Mutating an antibody Fv against a YcfA-like protein

A tyrosine projects from a helix of this YcfA-like protein from Bacillota, forming a hydrophobic patch with a nearby alanine and leucine. Charged side chains, strands and loops complete the site. Everything said here about binding, structures included, comes from computed predictions rather than measurements.

Target: MLLGKWDKLIRDILSENKNLRFDDLSKALIKMGYKEYQPKSGGSHYTYRKEKCMPITLPKQQPMNKAYIELVSNAVKQYLETEG

Starting Fv: VH: QVQLVQSGAEVKKPGASVKVSCKASGYTFINALIQWVRQAPGQGLEWMGEIYLARGSTEYTENFKDRVTMTRDTSTSTVYMELSSLRSEDTAVYYCARSDLLVPPGLAMSVWGQGTLVTVSS VL: DIQMTQSPSSLSASVGDRVTITCGASENIDDFLNWYQQKPGKAPKLLIYGADNLEDGVPSRFSGSGSGTDFTLTISSLQPEDFATYYCQNYYSIPYTFGQGTKVEIK

Modelled complex:
Amino acid sequence: MLLGKWDKLIRDILSENKNLRFDDLSKALIKMGYKEYQPKSGGSHYTYRKEKCMPITLPKQQPMNKAYIELVSNAVKQYLETEG
Amino acid sequence: QVQLVQSGAEVKKPGASVKVSCKASGYTFINALIQWVRQAPGQGLEWMGEIYLARGSTEYTENFKDRVTMTRDTSTSTVYMELSSLRSEDTAVYYCARSDLLVPPGLAMSVWGQGTLVTVSS
Amino acid sequence: DIQMTQSPSSLSASVGDRVTITCGASENIDDFLNWYQQKPGKAPKLLIYGADNLEDGVPSRFSGSGSGTDFTLTISSLQPEDFATYYCQNYYSIPYTFGQGTKVEIK
Repeated sequence: MLLGKWDKLIRDILSENKNLRFDDLSKALIKMGYKEYQPKSGGSHYTYRKEKCMPITLPKQQPMNKAYIELVSNAVKQYLETEG
Repeated sequence: QVQLVQSGAEVKKPGASVKVSCKASGYTFINALIQWVRQAPGQGLEWMGEIYLARGSTEYTENFKDRVTMTRDTSTSTVYMELSSLRSEDTAVYYCARSDLLVPPGLAMSVWGQGTLVTVSS
Repeated sequence: DIQMTQSPSSLSASVGDRVTITCGASENIDDFLNWYQQKPGKAPKLLIYGADNLEDGVPSRFSGSGSGTDFTLTISSLQPEDFATYYCQNYYSIPYTFGQGTKVEIK
């Protein structure tokens, strides 16, 4: 991921843009060190885990329920405070 | 284990408002939604809207958006649903339910309050 | 809004019977479908989430299947405590609409 592209993604997530897609949120979580786990049933709910962090489960849906955008925005804020 | 305890039954006149409380106990995280569902006597379930507990942000079904307000008080672990301009058609049992956003089932309502009967009569 | 249509509206069955309830969505909802059970005077109870995932504590005689627009709830051997009304629910997009319900009665 290009540096400018990462900076743009972070800004979009922190602004809580309602047009954010599952792939946007997934990319940010993976870049922040979360591991992605595919659902065992082959469904549409993906779990993201990172040591010492609460897990996050994202539904692969569009439009994203805005609570998930807000949840990931909080994760980005925490990441920037501790690792940025 | 999470439990949701709702306020007691209400009797209201047309044109009034009602405010139903939903108090959560036993939960350790605020990364959850409280969703509201109503059920008129002898009828099915109708989704009304939701509130994200961490932020207080809401989404409402279009036909309720002008009359419903959902709020929360994080210090008391309580959510409120206020429905205004009541009509006889609003007579129903009103349920709150919790969805944990951190784990599956995600947006499914895994924990339900006991329901609050609201009767609107003249 | 996504319409959810259940079939049948009601059915009568005996203990031990295999019961099948269907739910159709007016548009593709992938696997974003839940099933709930409701007994008279009680709140609904989640049985199945994501079309085919059994909620913890729900007996294995309950199963769900389907994706897209056509979904099925199956009870493999009906028990006395399974006489209730069953609802499907879309959670693909707001509003998260319910089907009209299927009442399962003892016969």

Numbering runs sequentially along each chain. Mutated residues belong to the antibody, their contact partners to the target. The heavy chain covers the target helix around Tyr68 and the strand at Thr57, while the light chain meets Ser44, His45 and the Gln61 loop. The parent sequence is the best design so far, and only a mutant that improves on it is carried forward.

The first mutant changes heavy-chain Leu101 and Leu102 to Tyr, and light-chain Ile94 to His. Leu101 lies against Ala67 and Tyr68, Leu102 against Met54 and Leu71, and Ile94 grazes Asn65. Once these mutations are introduced, the predicted interaction weakens. Tyr101 adds contacts, but Tyr102 loses its hydrophobic partners, perhaps because the ring fits poorly there.

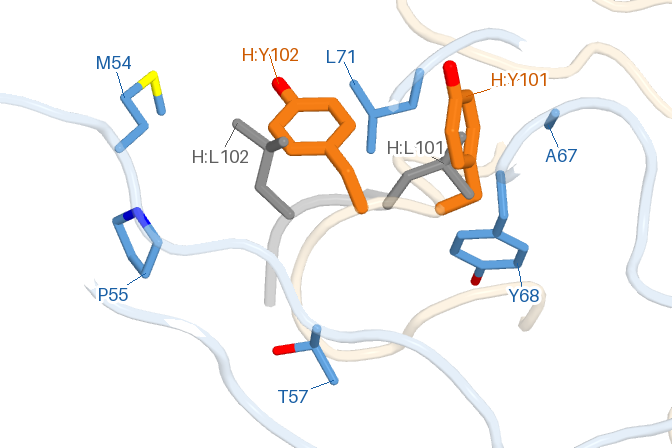
Heavy-chain Leu101 and Leu102 to Tyr near Met54, Thr57, Tyr68 and Leu71, with old side chains gray, new ones orange and target residues blue. Only one of the repeated predictions is pictured each time, with dashes for its possible hydrogen bonds; the text follows the consensus of the predictions, so the two can differ.

Next come light-chain Asp31 to Thr, Tyr91 to Ser and Tyr92 to Gln. Asp31 hydrogen-bonds to Ser44, Tyr91 to His45, and both tyrosine backbones to Gln61. Against the parent sequence, this is predicted to be a better binder, and it is carried forward. The Ser44 and His45 bonds go, but Gln92 reaches the Gln62 backbone and light-chain Ser93 meets Pro63, which may compensate.

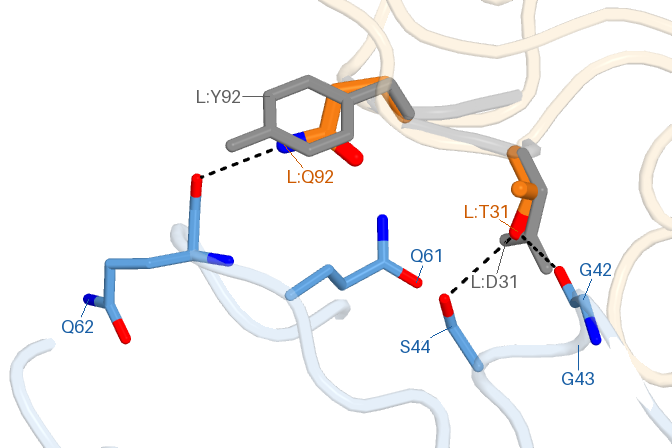
Light-chain Tyr92 to Gln and Asp31 to Thr, with target Ser44, Gln61 and Gln62.

Light-chain Asn53 to Glu alters a residue with no lasting contact. The expected consequence is roughly preserved binding, so Asn53 stays. Glu53 only brushes Ser41 and Gly43, probably too peripherally to matter.

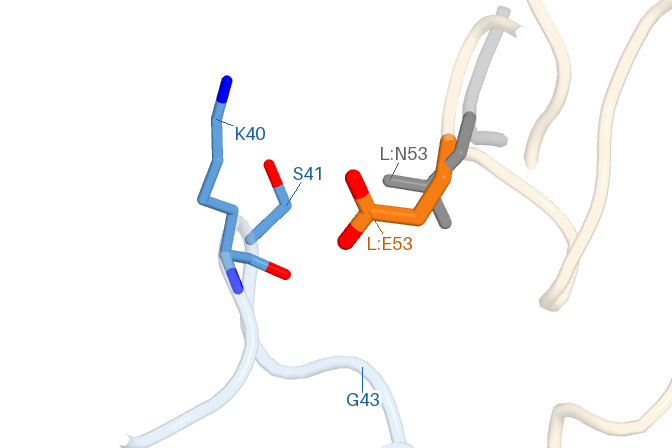
Light-chain Asn53 to Glu, with target Lys40, Ser41 and Gly43.

Heavy-chain Asn31 to Asp accompanies light-chain Thr31 to Asp and Ser91 to Tyr. Here Asn31 lacks a steady partner, Thr31 skims Ser44, and the Ser91 backbone bonds to Gln61. Modelled affinity increases, making this the parent sequence. Heavy-chain Asp31 touches Leu71, and the reversions recover the Ser44 and His45 bonds, a plausible though unseparated source of the gain.

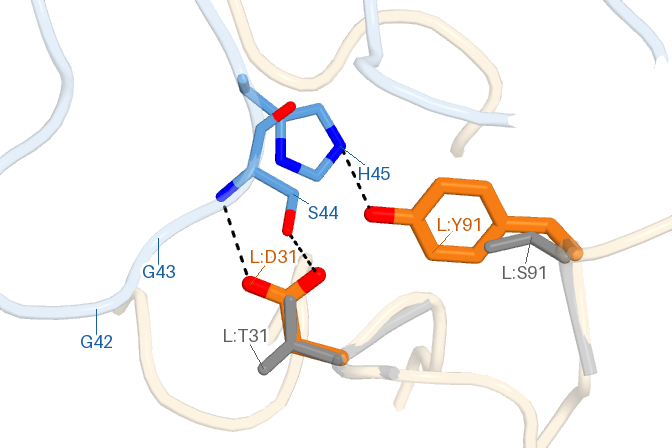
Light-chain Thr31 to Asp and Ser91 to Tyr, with target Ser44 and His45.

Heavy-chain Pro104 to Leu and Gly106 to Ser join light-chain Tyr91 to Arg. The proline rests on Thr57, the glycine grazes Tyr68, and the tyrosine holds His45. With these in place, the computed interaction weakens sharply. Leu104 meets His45 and Ser106 bonds to Tyr68, but Arg91 abandons His45 and heavy-chain Leu102 loses its backbone pairing with Thr57. The losses apparently dominate.

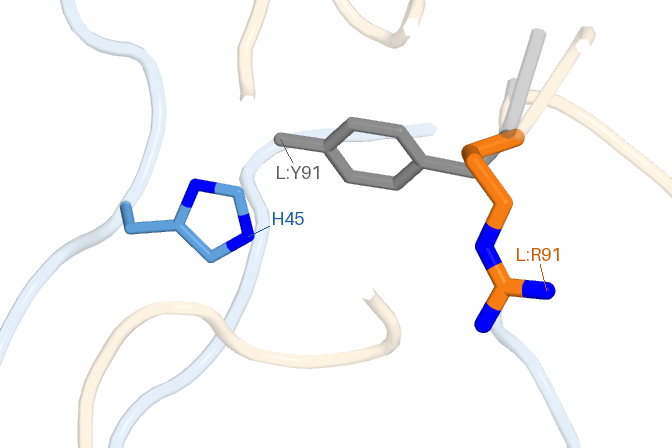
Light-chain Tyr91 to Arg beside target His45.

Light-chain Phe32 to Gln replaces a ring nestled among Ser44, His45, Pro59, Lys60 and Gln61. This is predicted to leave a poorer binder than the parent sequence. Gln32 offers only a hydrogen bond to Ser44, seemingly no substitute for broad packing.

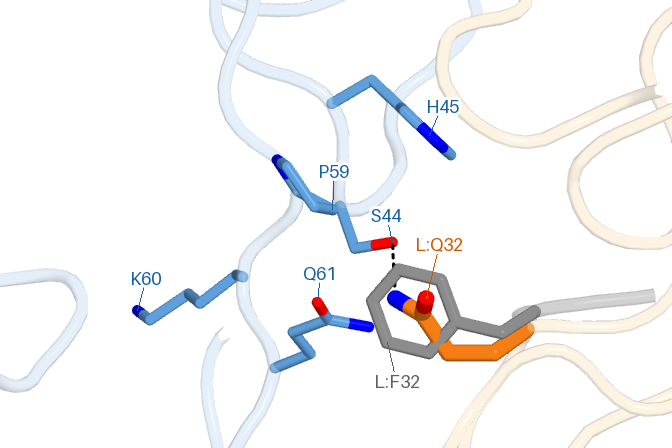
Light-chain Phe32 to Gln among target Ser44, His45, Pro59, Lys60 and Gln61.

Heavy-chain Tyr52 to His, Ser57 to Asp and Leu101 to Lys all face the helix. Tyr52 covers Ala67, Glu70 and Leu71, Ser57 bonds to Glu70, and Leu101 sits on the hydrophobic patch. The predicted consequence is greatly weakened binding. No reliable complex emerges, though a carboxylate beside Glu70 and a charge on the patch are both suspect.

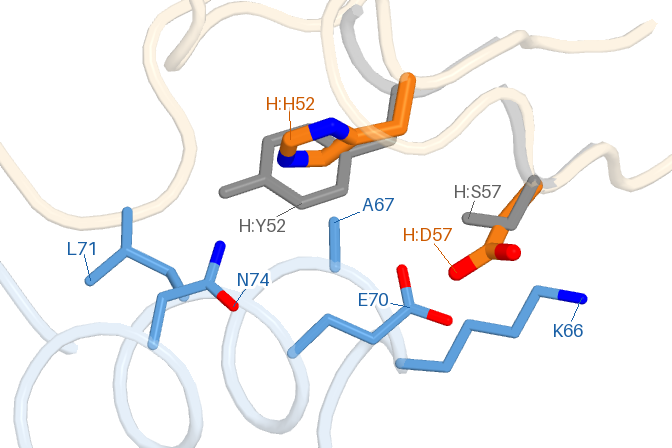
Heavy-chain Tyr52 to His and Ser57 to Asp, overlaid on the parent pose near target Lys66, Ala67 and Glu70.

Heavy-chain Ser57 to Ile and Pro104 to Asp come with light-chain Phe32 to Ile, changing partners of Glu70, Thr57 and the His45 region, respectively. Computed affinity falls far below that of the parent sequence. The antibody cannot be placed with confidence, so blaming the missing hydroxyl or rings is conjecture.

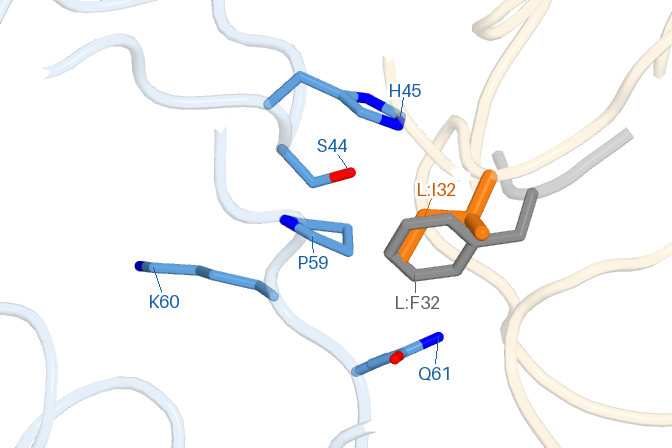
Light-chain Phe32 to Ile, with target His45, Pro59 and Gln61.

Heavy-chain Asp31 to Tyr and Thr58 to Ser are combined with light-chain Tyr91 to Lys. Asp31 touches Leu71, the Thr58 backbone bonds to Lys66, and Tyr91 engages His45. Once they are introduced, the modelled interaction weakens. Both heavy-chain positions keep their contacts, whereas Lys91 loses His45 and the heavy-chain Leu102 backbone pairing lapses. The echo of Arg91 suggests that a flexible cation replaces this ring poorly.

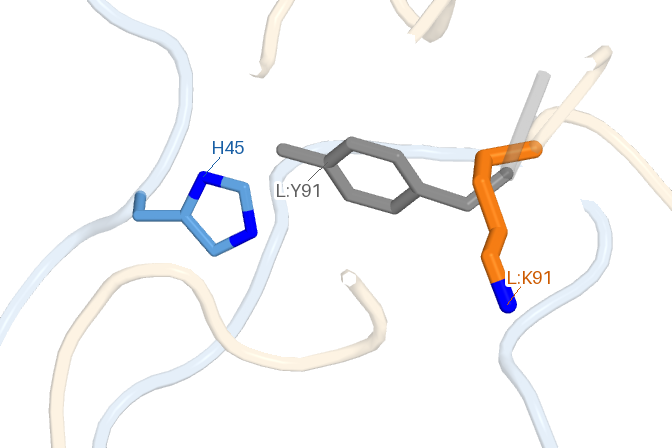
Light-chain Tyr91 to Lys beside target His45.

Light-chain Gln92 to Tyr reverts a residue bonded to Gln61 and the Gln62 backbone. Against the parent sequence, it is predicted to give a much poorer binder. Only the backbone bond to Gln61 survives, suggesting that a slender amide suits this loop better than a ring.

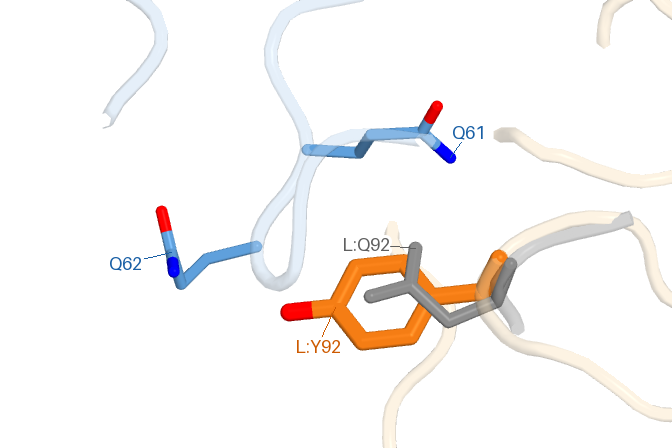
Light-chain Gln92 to Tyr, with target Gln61 and Gln62.

Heavy-chain Leu101 to Glu, on the hydrophobic patch, joins light-chain Asp31 to Leu and Phe32 to Ser, around Ser44 and His45. The expected consequence is severely weakened binding. There is no dependable pose, but burying a charge while giving up hydrogen bonds and ring packing could explain it.

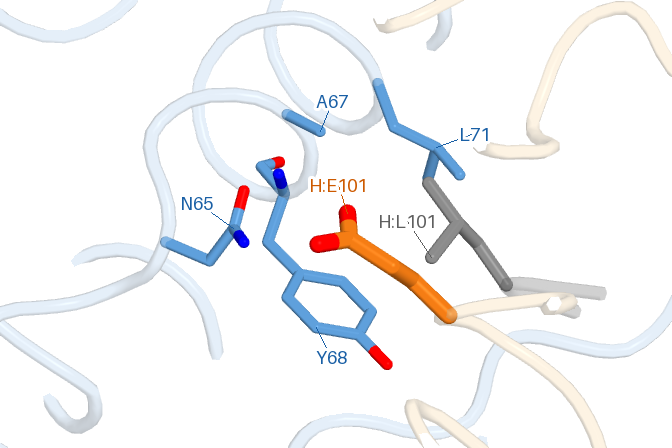
Heavy-chain Leu101 to Glu, overlaid on the parent pose near target Ala67, Tyr68 and Leu71.

Heavy-chain Tyr52 to Met exchanges the ring covering Ala67, Glu70 and Leu71. Predicted affinity drops steeply. Met52 touches Lys66 and Ala67 instead, so a flexible chain apparently cannot cover the same stretch of helix.

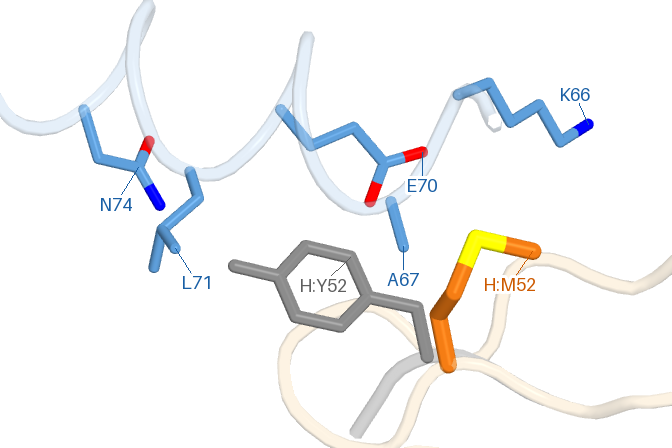
Heavy-chain Tyr52 to Met, with target Lys66, Ala67, Glu70 and Leu71.

Heavy-chain Val103 to Asn changes a residue that just brushes Pro55 and Thr57. With it introduced, the computed interaction weakens. Asn103 makes the same faint contacts, which leave the result unexplained.

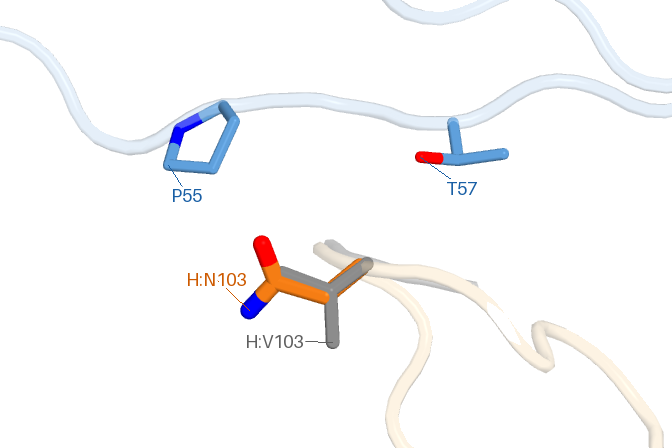
Heavy-chain Val103 to Asn, with target Pro55 and Thr57.

Heavy-chain Tyr52 to Arg revisits the ring lying across the helix. This is predicted to leave a far poorer binder than the parent sequence. Arg52 keeps the same neighbours and even forms a salt bridge with Glu70, but heavy-chain Leu102 loses Met54 and its Thr57 backbone pairing. The ring may help seat the wider interface.

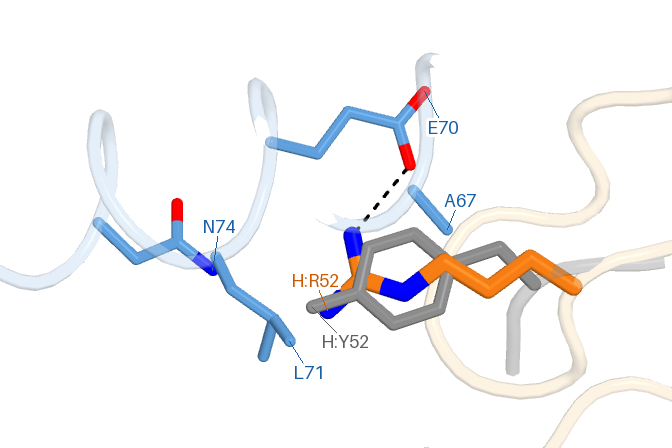
Heavy-chain Tyr52 to Arg, with target Ala67, Glu70 and Leu71.

Heavy-chain Thr58 to Ile comes with light-chain Phe32 to Trp and Gly50 to Leu. The Thr58 backbone bonds to Lys66, Phe32 spans the surface from Ser44 to Gln61, and Gly50 grazes His45. The modelled consequence is much weaker binding. Ile58 keeps its bond and Leu50 meets His45, but Trp32 loses Lys60, and heavy-chain Leu101 and Leu102 shed contacts. Added bulk may be shifting the antibody.

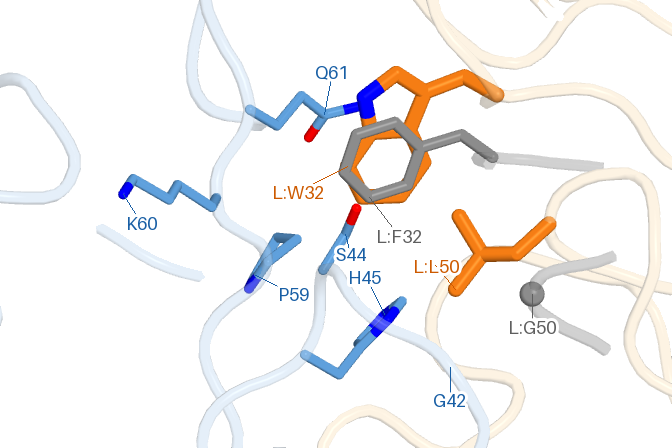
Light-chain Phe32 to Trp and Gly50 to Leu, with target Ser44, His45 and Lys60.

Heavy-chain Leu101 to Pro and Leu107 to Phe accompany light-chain Asp31 to Asn. Both leucines lean on Tyr68, and Asp31 bonds to Ser44. Expected affinity decreases greatly. The pose is uncertain, though proline could distort the loop and phenylalanine could crowd Tyr68.

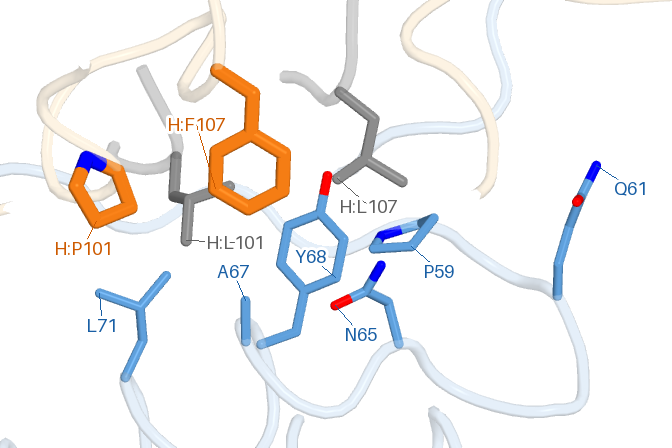
Heavy-chain Leu101 to Pro and Leu107 to Phe, with target Asn65, Ala67 and Tyr68.

Heavy-chain Ser57 to Asp and Leu101 to Ala, with light-chain Phe32 to Trp, alter partners of Glu70, the hydrophobic patch and the His45 region. Once they are in, the predicted interaction weakens drastically. Without a trustworthy structure, charge repulsion, lost packing and crowding all remain possible causes.

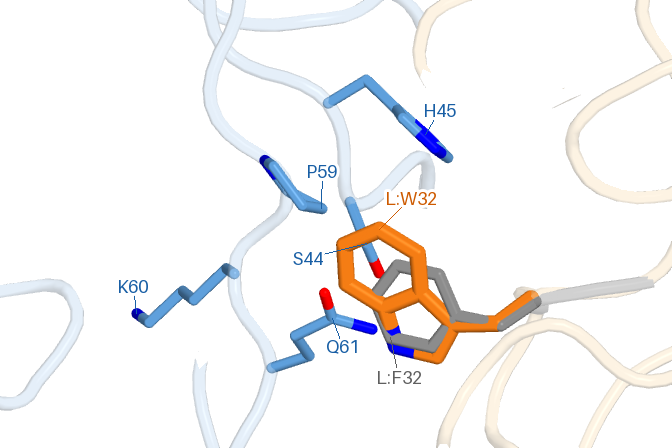
Light-chain Phe32 to Trp, overlaid on the parent pose near target His45, Pro59 and Gln61.

Heavy-chain Gly106 to Val adds a side chain where glycine only skims Tyr68. Against the parent sequence, it is predicted to make a better binder, and it is kept. Val106 rests on Thr57, probably filling spare space. The heavy-chain Leu101 backbone now bonds to Tyr68, heavy-chain Leu102 reaches Ile56, and light-chain Tyr96 bonds to Gln61. Some contacts lapse, including the bond from light-chain Gln92 to Gln62, so that bond may not fully explain the glutamine's value.

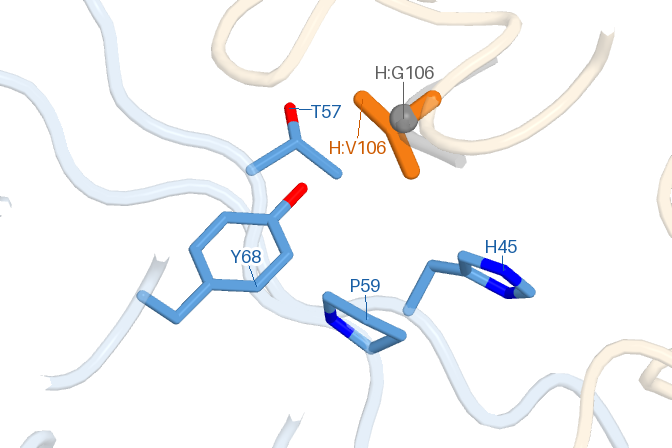
Heavy-chain Gly106 to Val, with target His45, Thr57, Pro59 and Tyr68.

This mutant is the best overall, with a confidently modelled interface and far better predicted binding than the start. It carries heavy-chain Asn31 to Asp and Gly106 to Val, and light-chain Tyr92 to Gln.

Final Fv: VH: QVQLVQSGAEVKKPGASVKVSCKASGYTFIDALIQWVRQAPGQGLEWMGEIYLARGSTEYTENFKDRVTMTRDTSTSTVYMELSSLRSEDTAVYYCARSDLLVPPVLAMSVWGQGTLVTVSS VL: DIQMTQSPSSLSASVGDRVTITCGASENIDDFLNWYQQKPGKAPKLLIYGADNLEDGVPSRFSGSGSGTDFTLTISSLQPEDFATYYCQNYQSIPYTFGQGTKVEIK

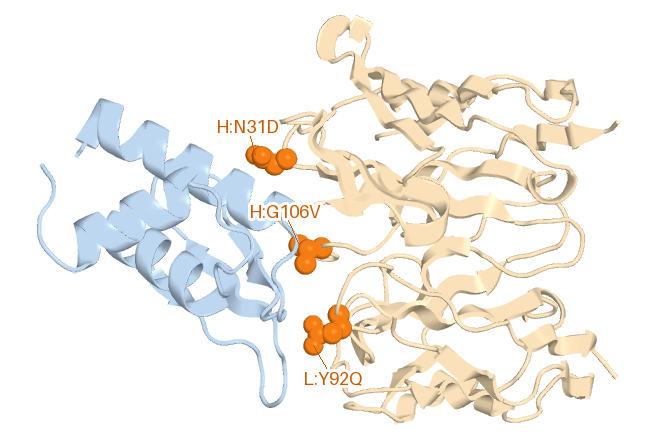
The final complex, with the target pale blue, the antibody pale orange and side chains that differ from the start as orange spheres.

On the target helix, the predictions favor a ring and aliphatic cover from heavy-chain Tyr52, Leu101 and Leu107, edged by polar contacts from heavy-chain Glu50, Arg55, Ser57 and Glu59. Along the target's Thr57 strand, they favor backbone pairing by heavy-chain Leu102 and compact nonpolar residues at heavy-chain Val103, Pro104 and Val106. Around His45 and the nearby loops, they favor aromatic light-chain Phe32 and Tyr91, with polar light-chain Asp31 and Gln92. Single mutations support heavy-chain Tyr52, Val103 and Val106 and light-chain Phe32 and Gln92, while the rest is inferred from combined mutants or contacts alone. The predictions argue against trading the rings at heavy-chain 52 and light-chain 32 for flexible side chains, even to gain a polar bond. More tentatively, they disfavor charge at heavy-chain 101, an acid facing Glu70, a cation at light-chain 91 and extra bulk beside His45.